# Mutations in a minibinder designed against H-NS

The target was the H-NS histone from Hahellaceae, or possibly one domain of it.

Target sequence: MSKFVDYIETKNAIEALQKKLATLSENETVQRANEFKEKLSALMDEYGFSATDVLRMWNLESGTGDSGGERKRSTRTLKTYRNPKTGEEVKTRGGNHKTLNAWRKKYGKEAVNSWAS

Starting binder sequence: SLPYEVLEAITERIDALIEMLEKAKESGDRRIVLRAVAYGMIEYPRITEEIARALAELEAEEAQ

Predicted complex (target, then binder):
Amino acid sequence: MSKFVDYIETKNAIEALQKKLATLSENETVQRANEFKEKLSALMDEYGFSATDVLRMWNLESGTGDSGGERKRSTRTLKTYRNPKTGEEVKTRGGNHKTLNAWRKKYGKEAVNSWAS
Amino acid sequence: SLPYEVLEAITERIDALIEMLEKAKESGDRRIVLRAVAYGMIEYPRITEEIARALAELEAEEAQ
């Protein structure tokens, strides 16, 4: 009887330690994943990389489908877009401006880009 | 035993990626840093999916 009880108690102790080890491992893994994400974000901030910069690098490594139409990365440079049809002006450092997106839909991307000064 | 071994392997992979970013920054070359960041941004969602899968397996085993 005592040998059987010892066997059961030993099995239960092993199981408890395995669960504890799994819990410790998941905490560490989640923490390291968060560290990695933070380091990625910090490098993007430090070097001024945008999501567009990353996608451009990704496309260059893919090596296909993105021929012609090179765009200078000037999203940090303040640009003034003047609509010659309405006289409205927009000043922006980025491409996702609500008004510029509306103009691109209405007049075409090429027309709006030609209005930049 | 198997779930914690999977999590440890994922942690080792994350450590290697962190080292990759550190080495890229030490190079002093903006393009090398951008390449490393681009690679890391692709790997991050894959890592989070692997973690989620490992945690789901842990919970399934605990329910048994």

All structures and outcomes here were computed rather than measured, and real binding may differ.

## The interface rim and helix 1

Round 1 introduced R31H and L55A into the binder, where Arg31 grazed target Met57 and Leu55 rested on target Glu26. The pair was predicted to be neutral and was not kept. His31 found no steady partner and Ala55 hardly reached Glu26, suggesting that the original contacts contributed little.

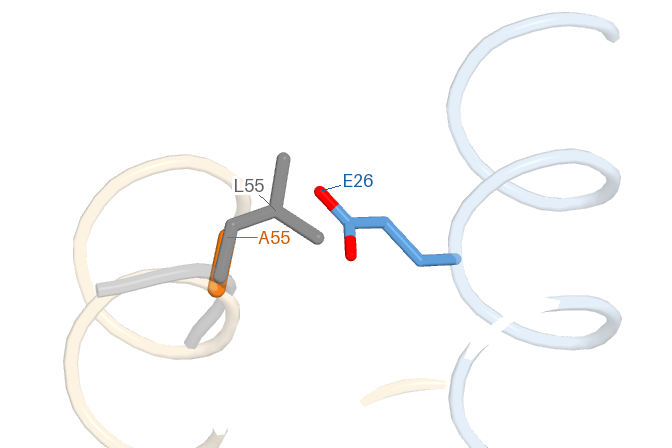
L55A near target Glu26, with the old side chain gray, the new one orange and target residues blue. The close-ups each come from a single predicted structure, whose polar contacts are dashed; the discussion ignores those that don't recur across predictions.

Round 2 combined I18A and E62N. Ile18 lay against target Glu35, Phe36 and Lys39, while Glu62 brushed target Lys19. Predicted affinity was much lower. The binder adopted another pose, with Ala18 on target Leu24 and Asn62 on target Tyr7, perhaps because alanine left too little surface against Phe36.

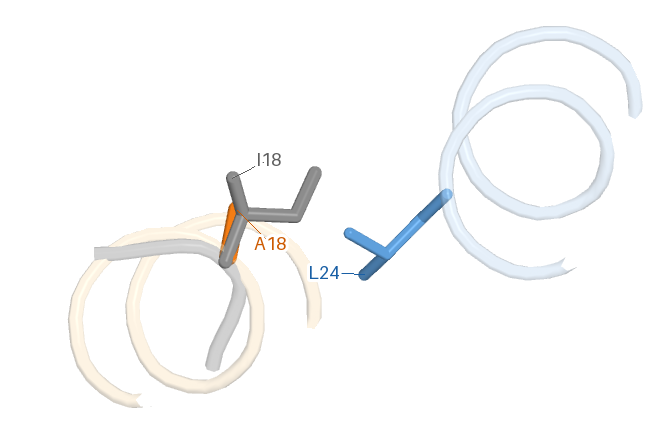
I18A and target Leu24, with the old binder overlaid on the new pose.

In round 3, R31L and I51L replaced the arginine beside target Met57 and an isoleucine touching target Thr29. They were predicted to weaken binding. The pose changed, bringing Leu51 onto target Leu17 and Gln18 and leaving Leu31 without a steady contact. The contacts did not explain the move.

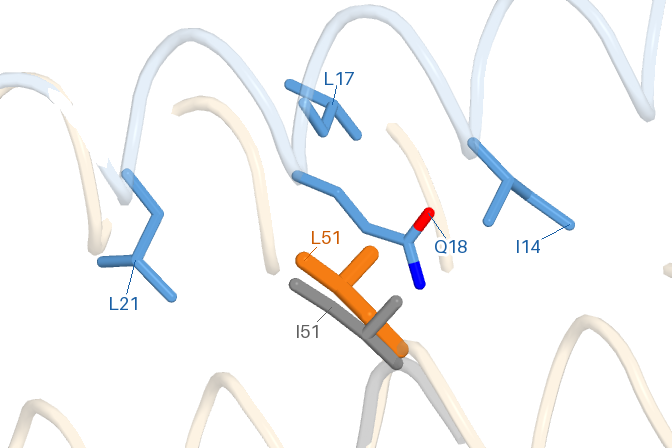
I51L with target Ile14, Leu17, Gln18 and Leu21, the old binder overlaid on the new pose.

Round 4 paired L21N with R30W. Leu21 sat among target Phe36, Lys39, Leu40 and Leu43, and Arg30 lay on target Tyr47 and Phe49, hydrogen-bonding to the Tyr47 backbone. The pair was predicted to be strongly deleterious, and no reliable complex emerged. A polar amide in a hydrophobic patch, or loss of the arginine's hydrogen bond, could have been responsible.

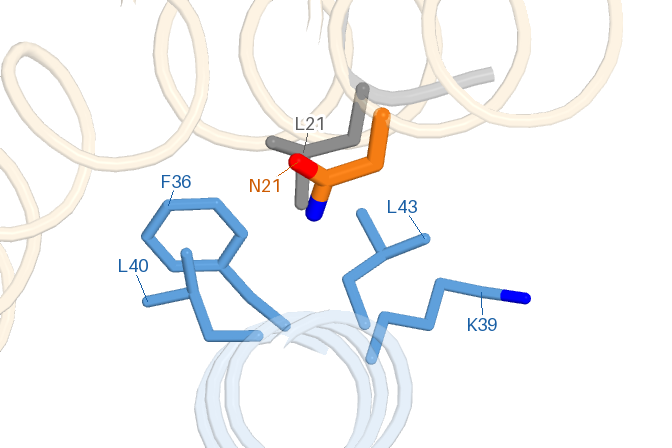
L21N near target Phe36, Lys39, Leu40 and Leu43, superposed on the earlier pose.

## The central hydrophobic face

Round 5 brought D15E, R31F and M41W. Asp15 formed a salt bridge with target Arg32, Arg31 skimmed target Met57, and Met41 contacted target Leu40 and Val54. Predicted affinity was higher, and this became the best design so far. Glu15 kept the bridge and also packed against Arg32, Phe31 settled on Met57, and Trp41 added target Lys37 and Met44 to its partners, although binder Lys25 left target Leu43. Broader nonpolar coverage probably helped, but no mutation could be credited alone.

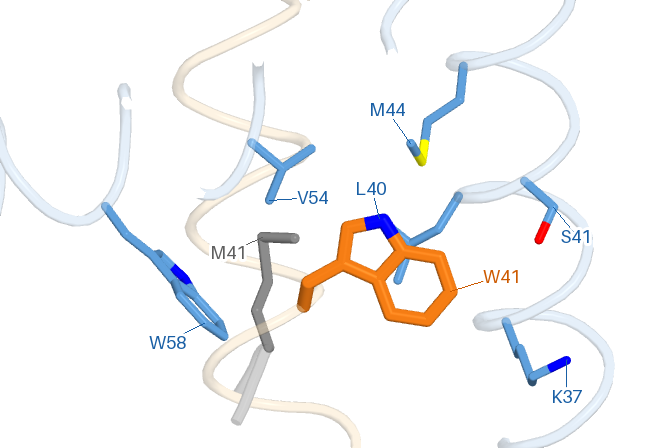
M41W among target Lys37, Leu40, Ser41, Met44, Val54 and Trp58.

On this new background, round 6 tested L17I and E22D. Leu17 leaned on target Phe36, whereas Glu22 had no steady partner. Binding was predicted to weaken sharply, and the binder could not be placed reliably. Isoleucine branches closer to the backbone than leucine and may have fitted the ring poorly.

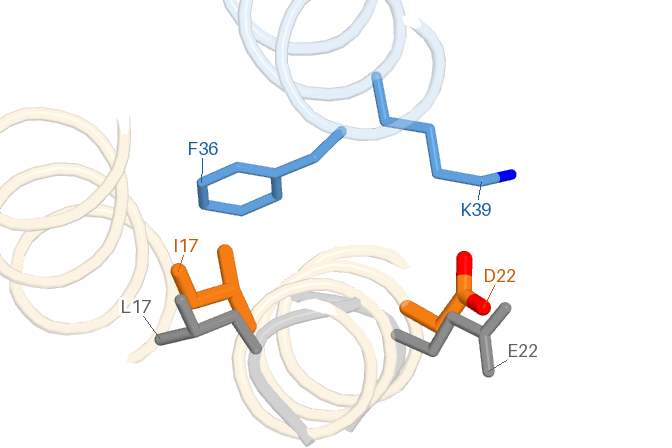
L17I and E22D near target Phe36 and Lys39, superposed on the earlier pose.

Round 7 enlarged two neighbors with V33Y and L34W. Val33 touched target Tyr47 and Phe49, and Leu34 touched target Phe49, Asp53, Val54 and Met57. Predicted affinity fell steeply, with no dependable pose. The two rings may have overfilled an already close fit.

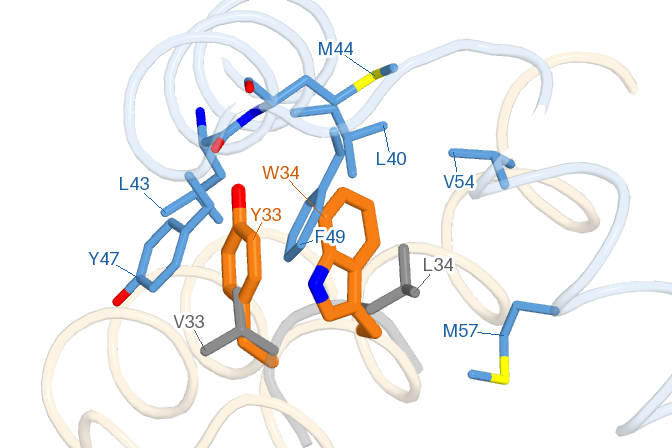
V33Y and L34W near target Tyr47, Phe49, Val54 and Met57, superposed on the earlier pose.

Round 8 comprised I14V, L17Y and V37M. Ile14 met target Arg32, Ala33 and Phe36; Leu17 shared that phenylalanine; and Val37 nestled against target Leu40, Leu43 and Met44. The set was predicted to be highly deleterious and left the binder's placement uncertain. Side-chain shape probably mattered here as well as hydrophobicity.

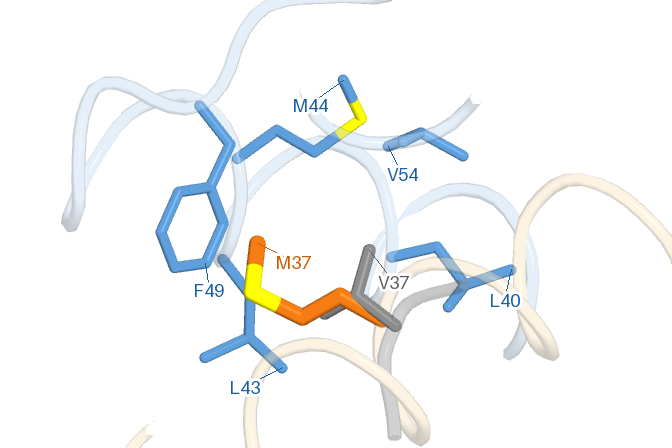
V37M near target Leu40, Leu43 and Met44, superposed on the earlier pose.

In round 9, I18T and R35I altered the isoleucine on target Glu35, Phe36 and Lys39 and an arginine on target Met57. Predicted affinity was far lower, and no convincing complex formed. As in round 2, a smaller residue at position 18 may have left Phe36 poorly covered.

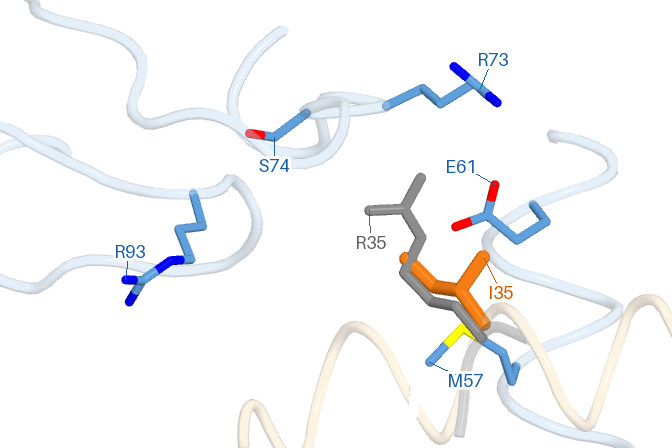
R35I near target Met57 and Glu61, superposed on the earlier pose.

## Helix 2 and the target surface from Tyr47 to Trp58

Round 10 made F31L and V33S, where Phe31 lay on target Met57 and Val33 on target Tyr47 and Phe49. These were predicted to weaken binding greatly, and the pose became unreliable. Serine would offer the target's rings little nonpolar surface, and leucine might not reach Met57, as round 3 hinted.

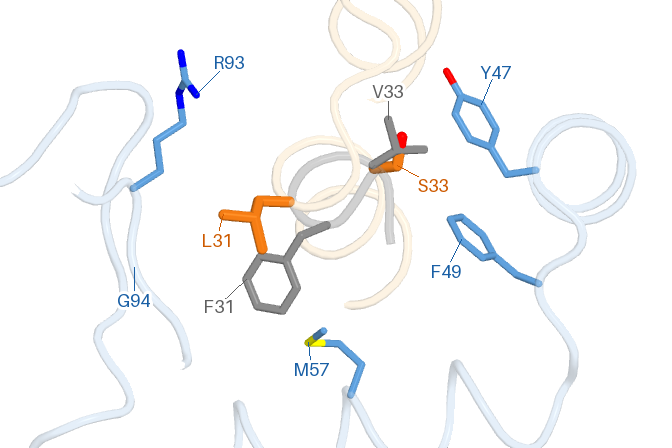
F31L and V33S near target Tyr47, Phe49 and Met57, superposed on the earlier pose.

Round 11 combined L17I, at the contact with target Phe36, and A38V, at an alanine facing target Met57. A large drop in affinity was predicted, without a well-defined complex. Valine may have crowded Met57, but L17I, shared with round 6, was also suspect.

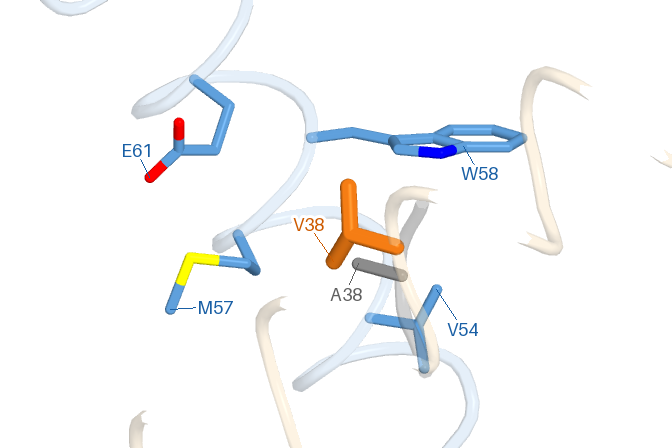
A38V near target Val54, Met57, Trp58 and Glu61, superposed on the earlier pose.

In round 12, A38W and I51Y replaced the alanine on target Met57 and the isoleucine on target Thr29. The pair was predicted to be deleterious. Trp38 spread across target Val54, Met57, Trp58 and Glu61, but Tyr51 had no steady contact. Binder Ile10 also lost Thr29, and binder Glu22 approached the like-charged target Glu35. The added bulk may have shifted the helices, costing more than it gained.

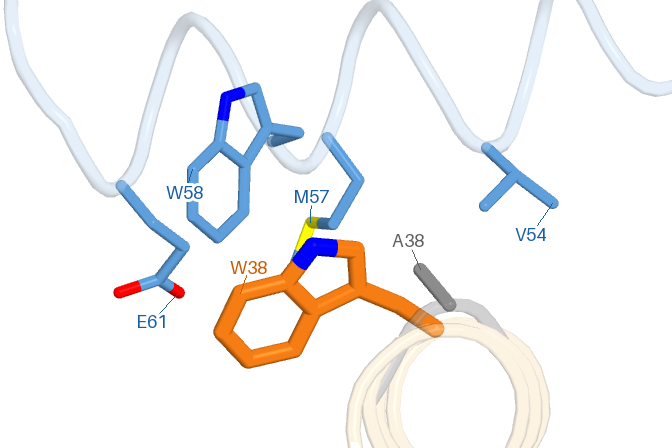
A38W against target Val54, Met57, Trp58 and Glu61.

Round 13 introduced R30I and V33I. Both original residues contacted target Tyr47 and Phe49, and Arg30 also hydrogen-bonded to the Tyr47 backbone. Predicted affinity was much lower, with no trustworthy pose. Isoleucine cannot donate a side-chain hydrogen bond at position 30 and may have been too large at 33.

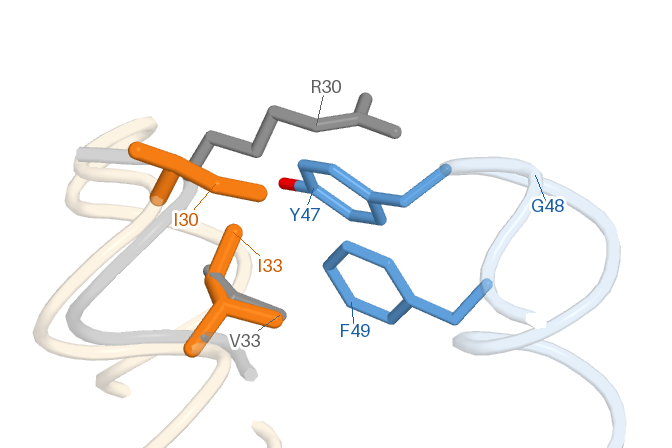
R30I and V33I near target Tyr47, Gly48 and Phe49, superposed on the earlier pose.

Round 14 applied L21R, L34R and W41K. Leu21 adjoined target Phe36, Lys39, Leu40 and Leu43; Leu34 covered target Phe49, Asp53, Val54 and Met57; and Trp41 spanned target Lys37, Leu40, Met44 and Val54. They were predicted to be severely deleterious, and no reliable complex remained. Burying positive charges against this largely nonpolar surface was probably costly.

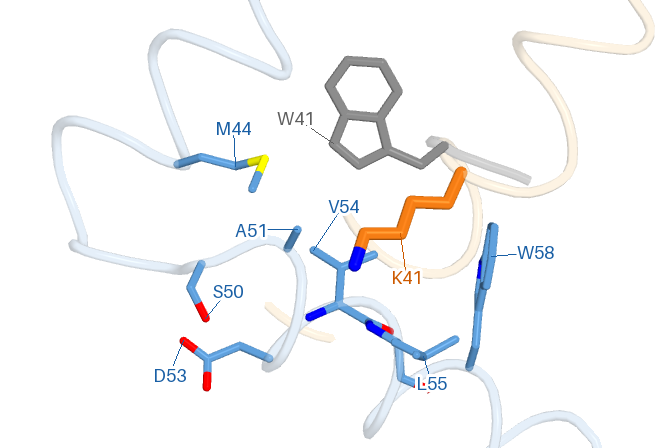
W41K near target Met44, Val54 and Trp58, superposed on the earlier pose.

## The flanks near target Arg32 and Trp58

Round 15 paired E15F with I42R. Glu15 packed against target Arg32 and formed a salt bridge with it, while Ile42 touched target Trp58. The pair was predicted to strengthen binding and was carried forward as the best design so far. Phe15 lay on Arg32 without the bridge, and Arg42 lay on Trp58. Binder Ala38 gained target Val54 as binder Leu34 lost it, and binder Leu21 left target Lys39. Each mutation put an arginine beside an aromatic ring, so cation–π attraction may have contributed at either site.

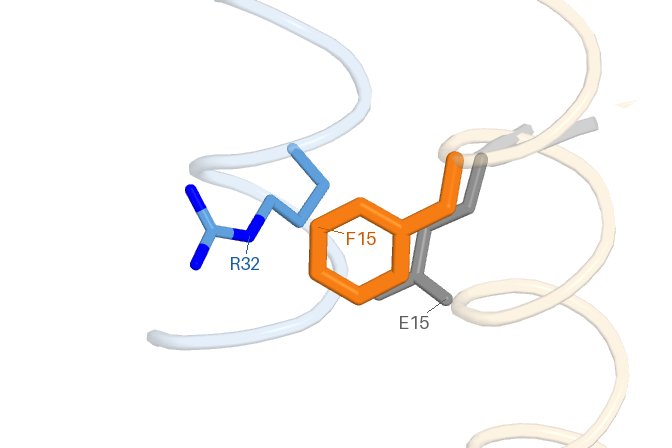
E15F beside target Arg32.

Round 16 added T11S and Y44W to that design. Thr11 hydrogen-bonded to target Thr29, and Tyr44 rested on target Ala33, Phe36 and Lys37. Predicted affinity was essentially unchanged, and neither was kept. Ser11 still touched Thr29 but hydrogen-bonded to target Arg32, while Trp44 retained the tyrosine's partners, so the exchanges appeared roughly equivalent.

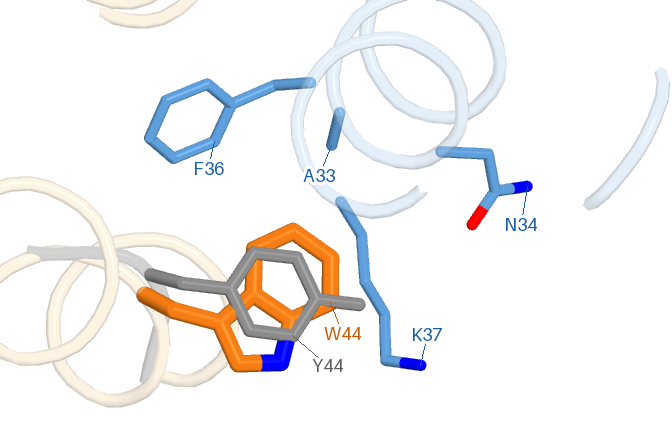
Y44W with target Ala33, Asn34, Phe36 and Lys37, the old binder overlaid on the new pose.

Round 17 consisted of Y4E and R42I. Tyr4 had no steady contact at this stage, and Arg42 lay on target Trp58. Predicted affinity was lower. Glu4 also lacked a partner, Ile42 still touched Trp58, and target Val54 passed from binder Ala38 back to binder Leu34. This suggested a preference for arginine at position 42, though an indirect effect of Y4E remained possible.

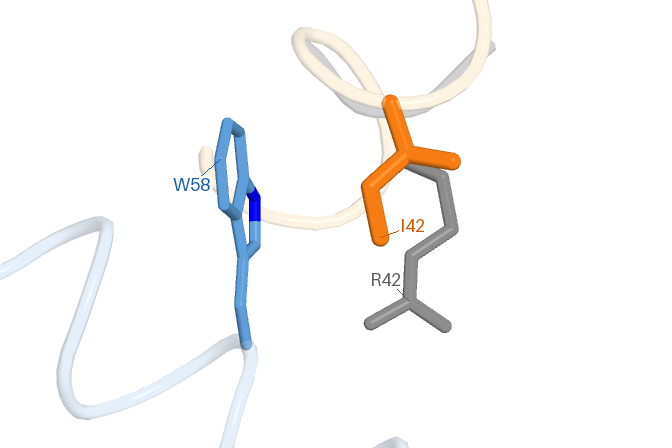
R42I beside target Trp58.

In round 18, L34Y and R42E changed the leucine on target Phe49, Asp53 and Met57 and the arginine on target Trp58. Binding was predicted to weaken considerably. Tyr34 kept Phe49 and Met57 and hydrogen-bonded to the Asp53 backbone, and Glu42 still met Trp58. However, binder Ala38 lost target Val54 and binder Tyr44 lost target Ala33. Tyrosine may have been too bulky, and glutamate cannot offer a cation to the ring.

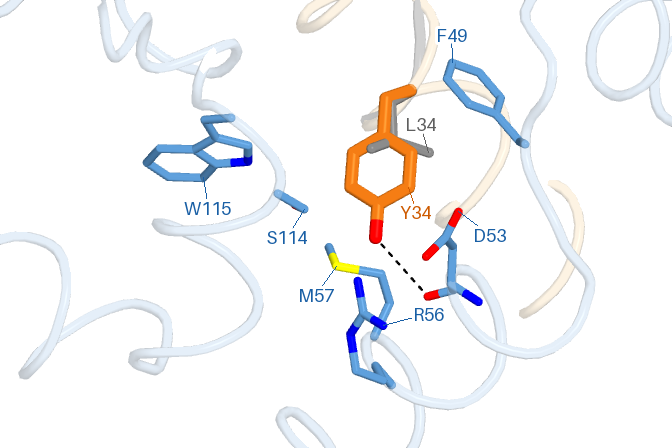
L34Y near target Phe49, Asp53 and Met57, with the old binder overlaid on the new pose.

Round 19 tested E22D and R35Q. Glu22 only grazed target Lys39, and Arg35 contacted target Met57 and Glu61. The pair was predicted to be neutral and was not adopted. Asp22 formed a salt bridge with Lys39, while Gln35 kept Met57 but lost Glu61, possibly an even trade. This tolerance of E22D pointed to L17I as the likelier cause in round 6.

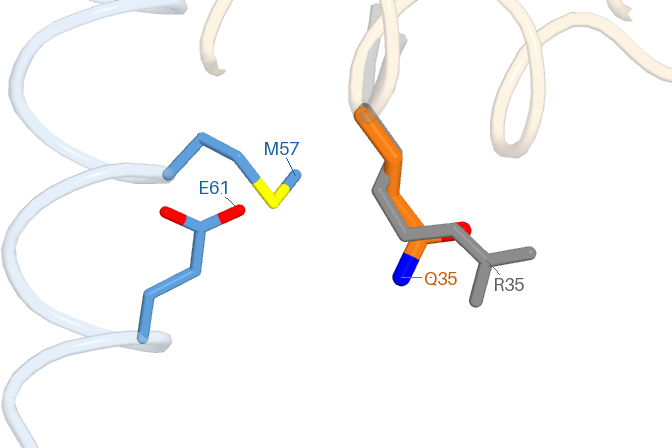
R35Q near target Met57 and Glu61.

## The whole interface

The best design overall came from round 15 and carried D15F, R31F, M41W and I42R relative to the start. Its predicted affinity was much higher than the starting design's, and its interface was modelled with confidence.

Final binder sequence: SLPYEVLEAITERIFALIEMLEKAKESGDRFIVLRAVAYGWREYPRITEEIARALAELEAEEAQ

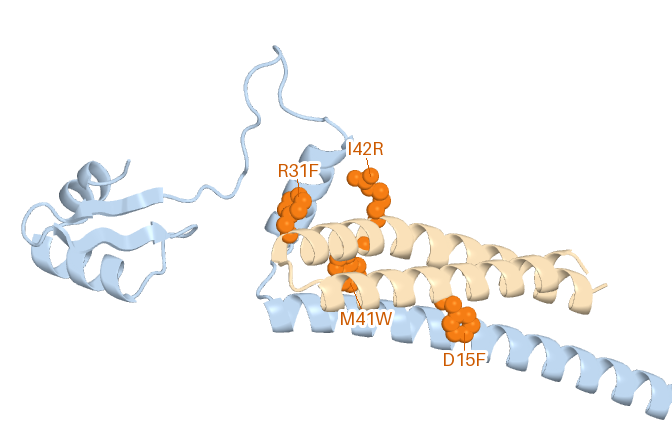
The final complex, with the target pale blue, the binder pale orange and side chains that differ from the start as orange spheres.

Because mutations always came in groups, preferences at single positions remained inferences. The predictions favored a closely fitted aliphatic core: binder Leu17, Ile18 and Leu21 around target Phe36, Val37 on target Leu40, Leu43 and Met44, and Val33 and Leu34 on target Phe49, with a small Ala38 facing target Met57. They also favored keeping binder Arg30, which hydrogen-bonded to the backbone of target Tyr47.

Around this core, the favored design placed aromatic binder residues at position 41 over target Leu40 and Val54, at 31 on target Met57 and at 15 on target Arg32, with an arginine at 42 against target Trp58. Binder positions 11, 22, 35, 44 and 55 appeared more tolerant. The predictions argued against charged or polar residues in the core, extra bulk at binder positions 33, 34 and 38, a smaller residue at 18, and even the modest change from leucine to isoleucine at 17.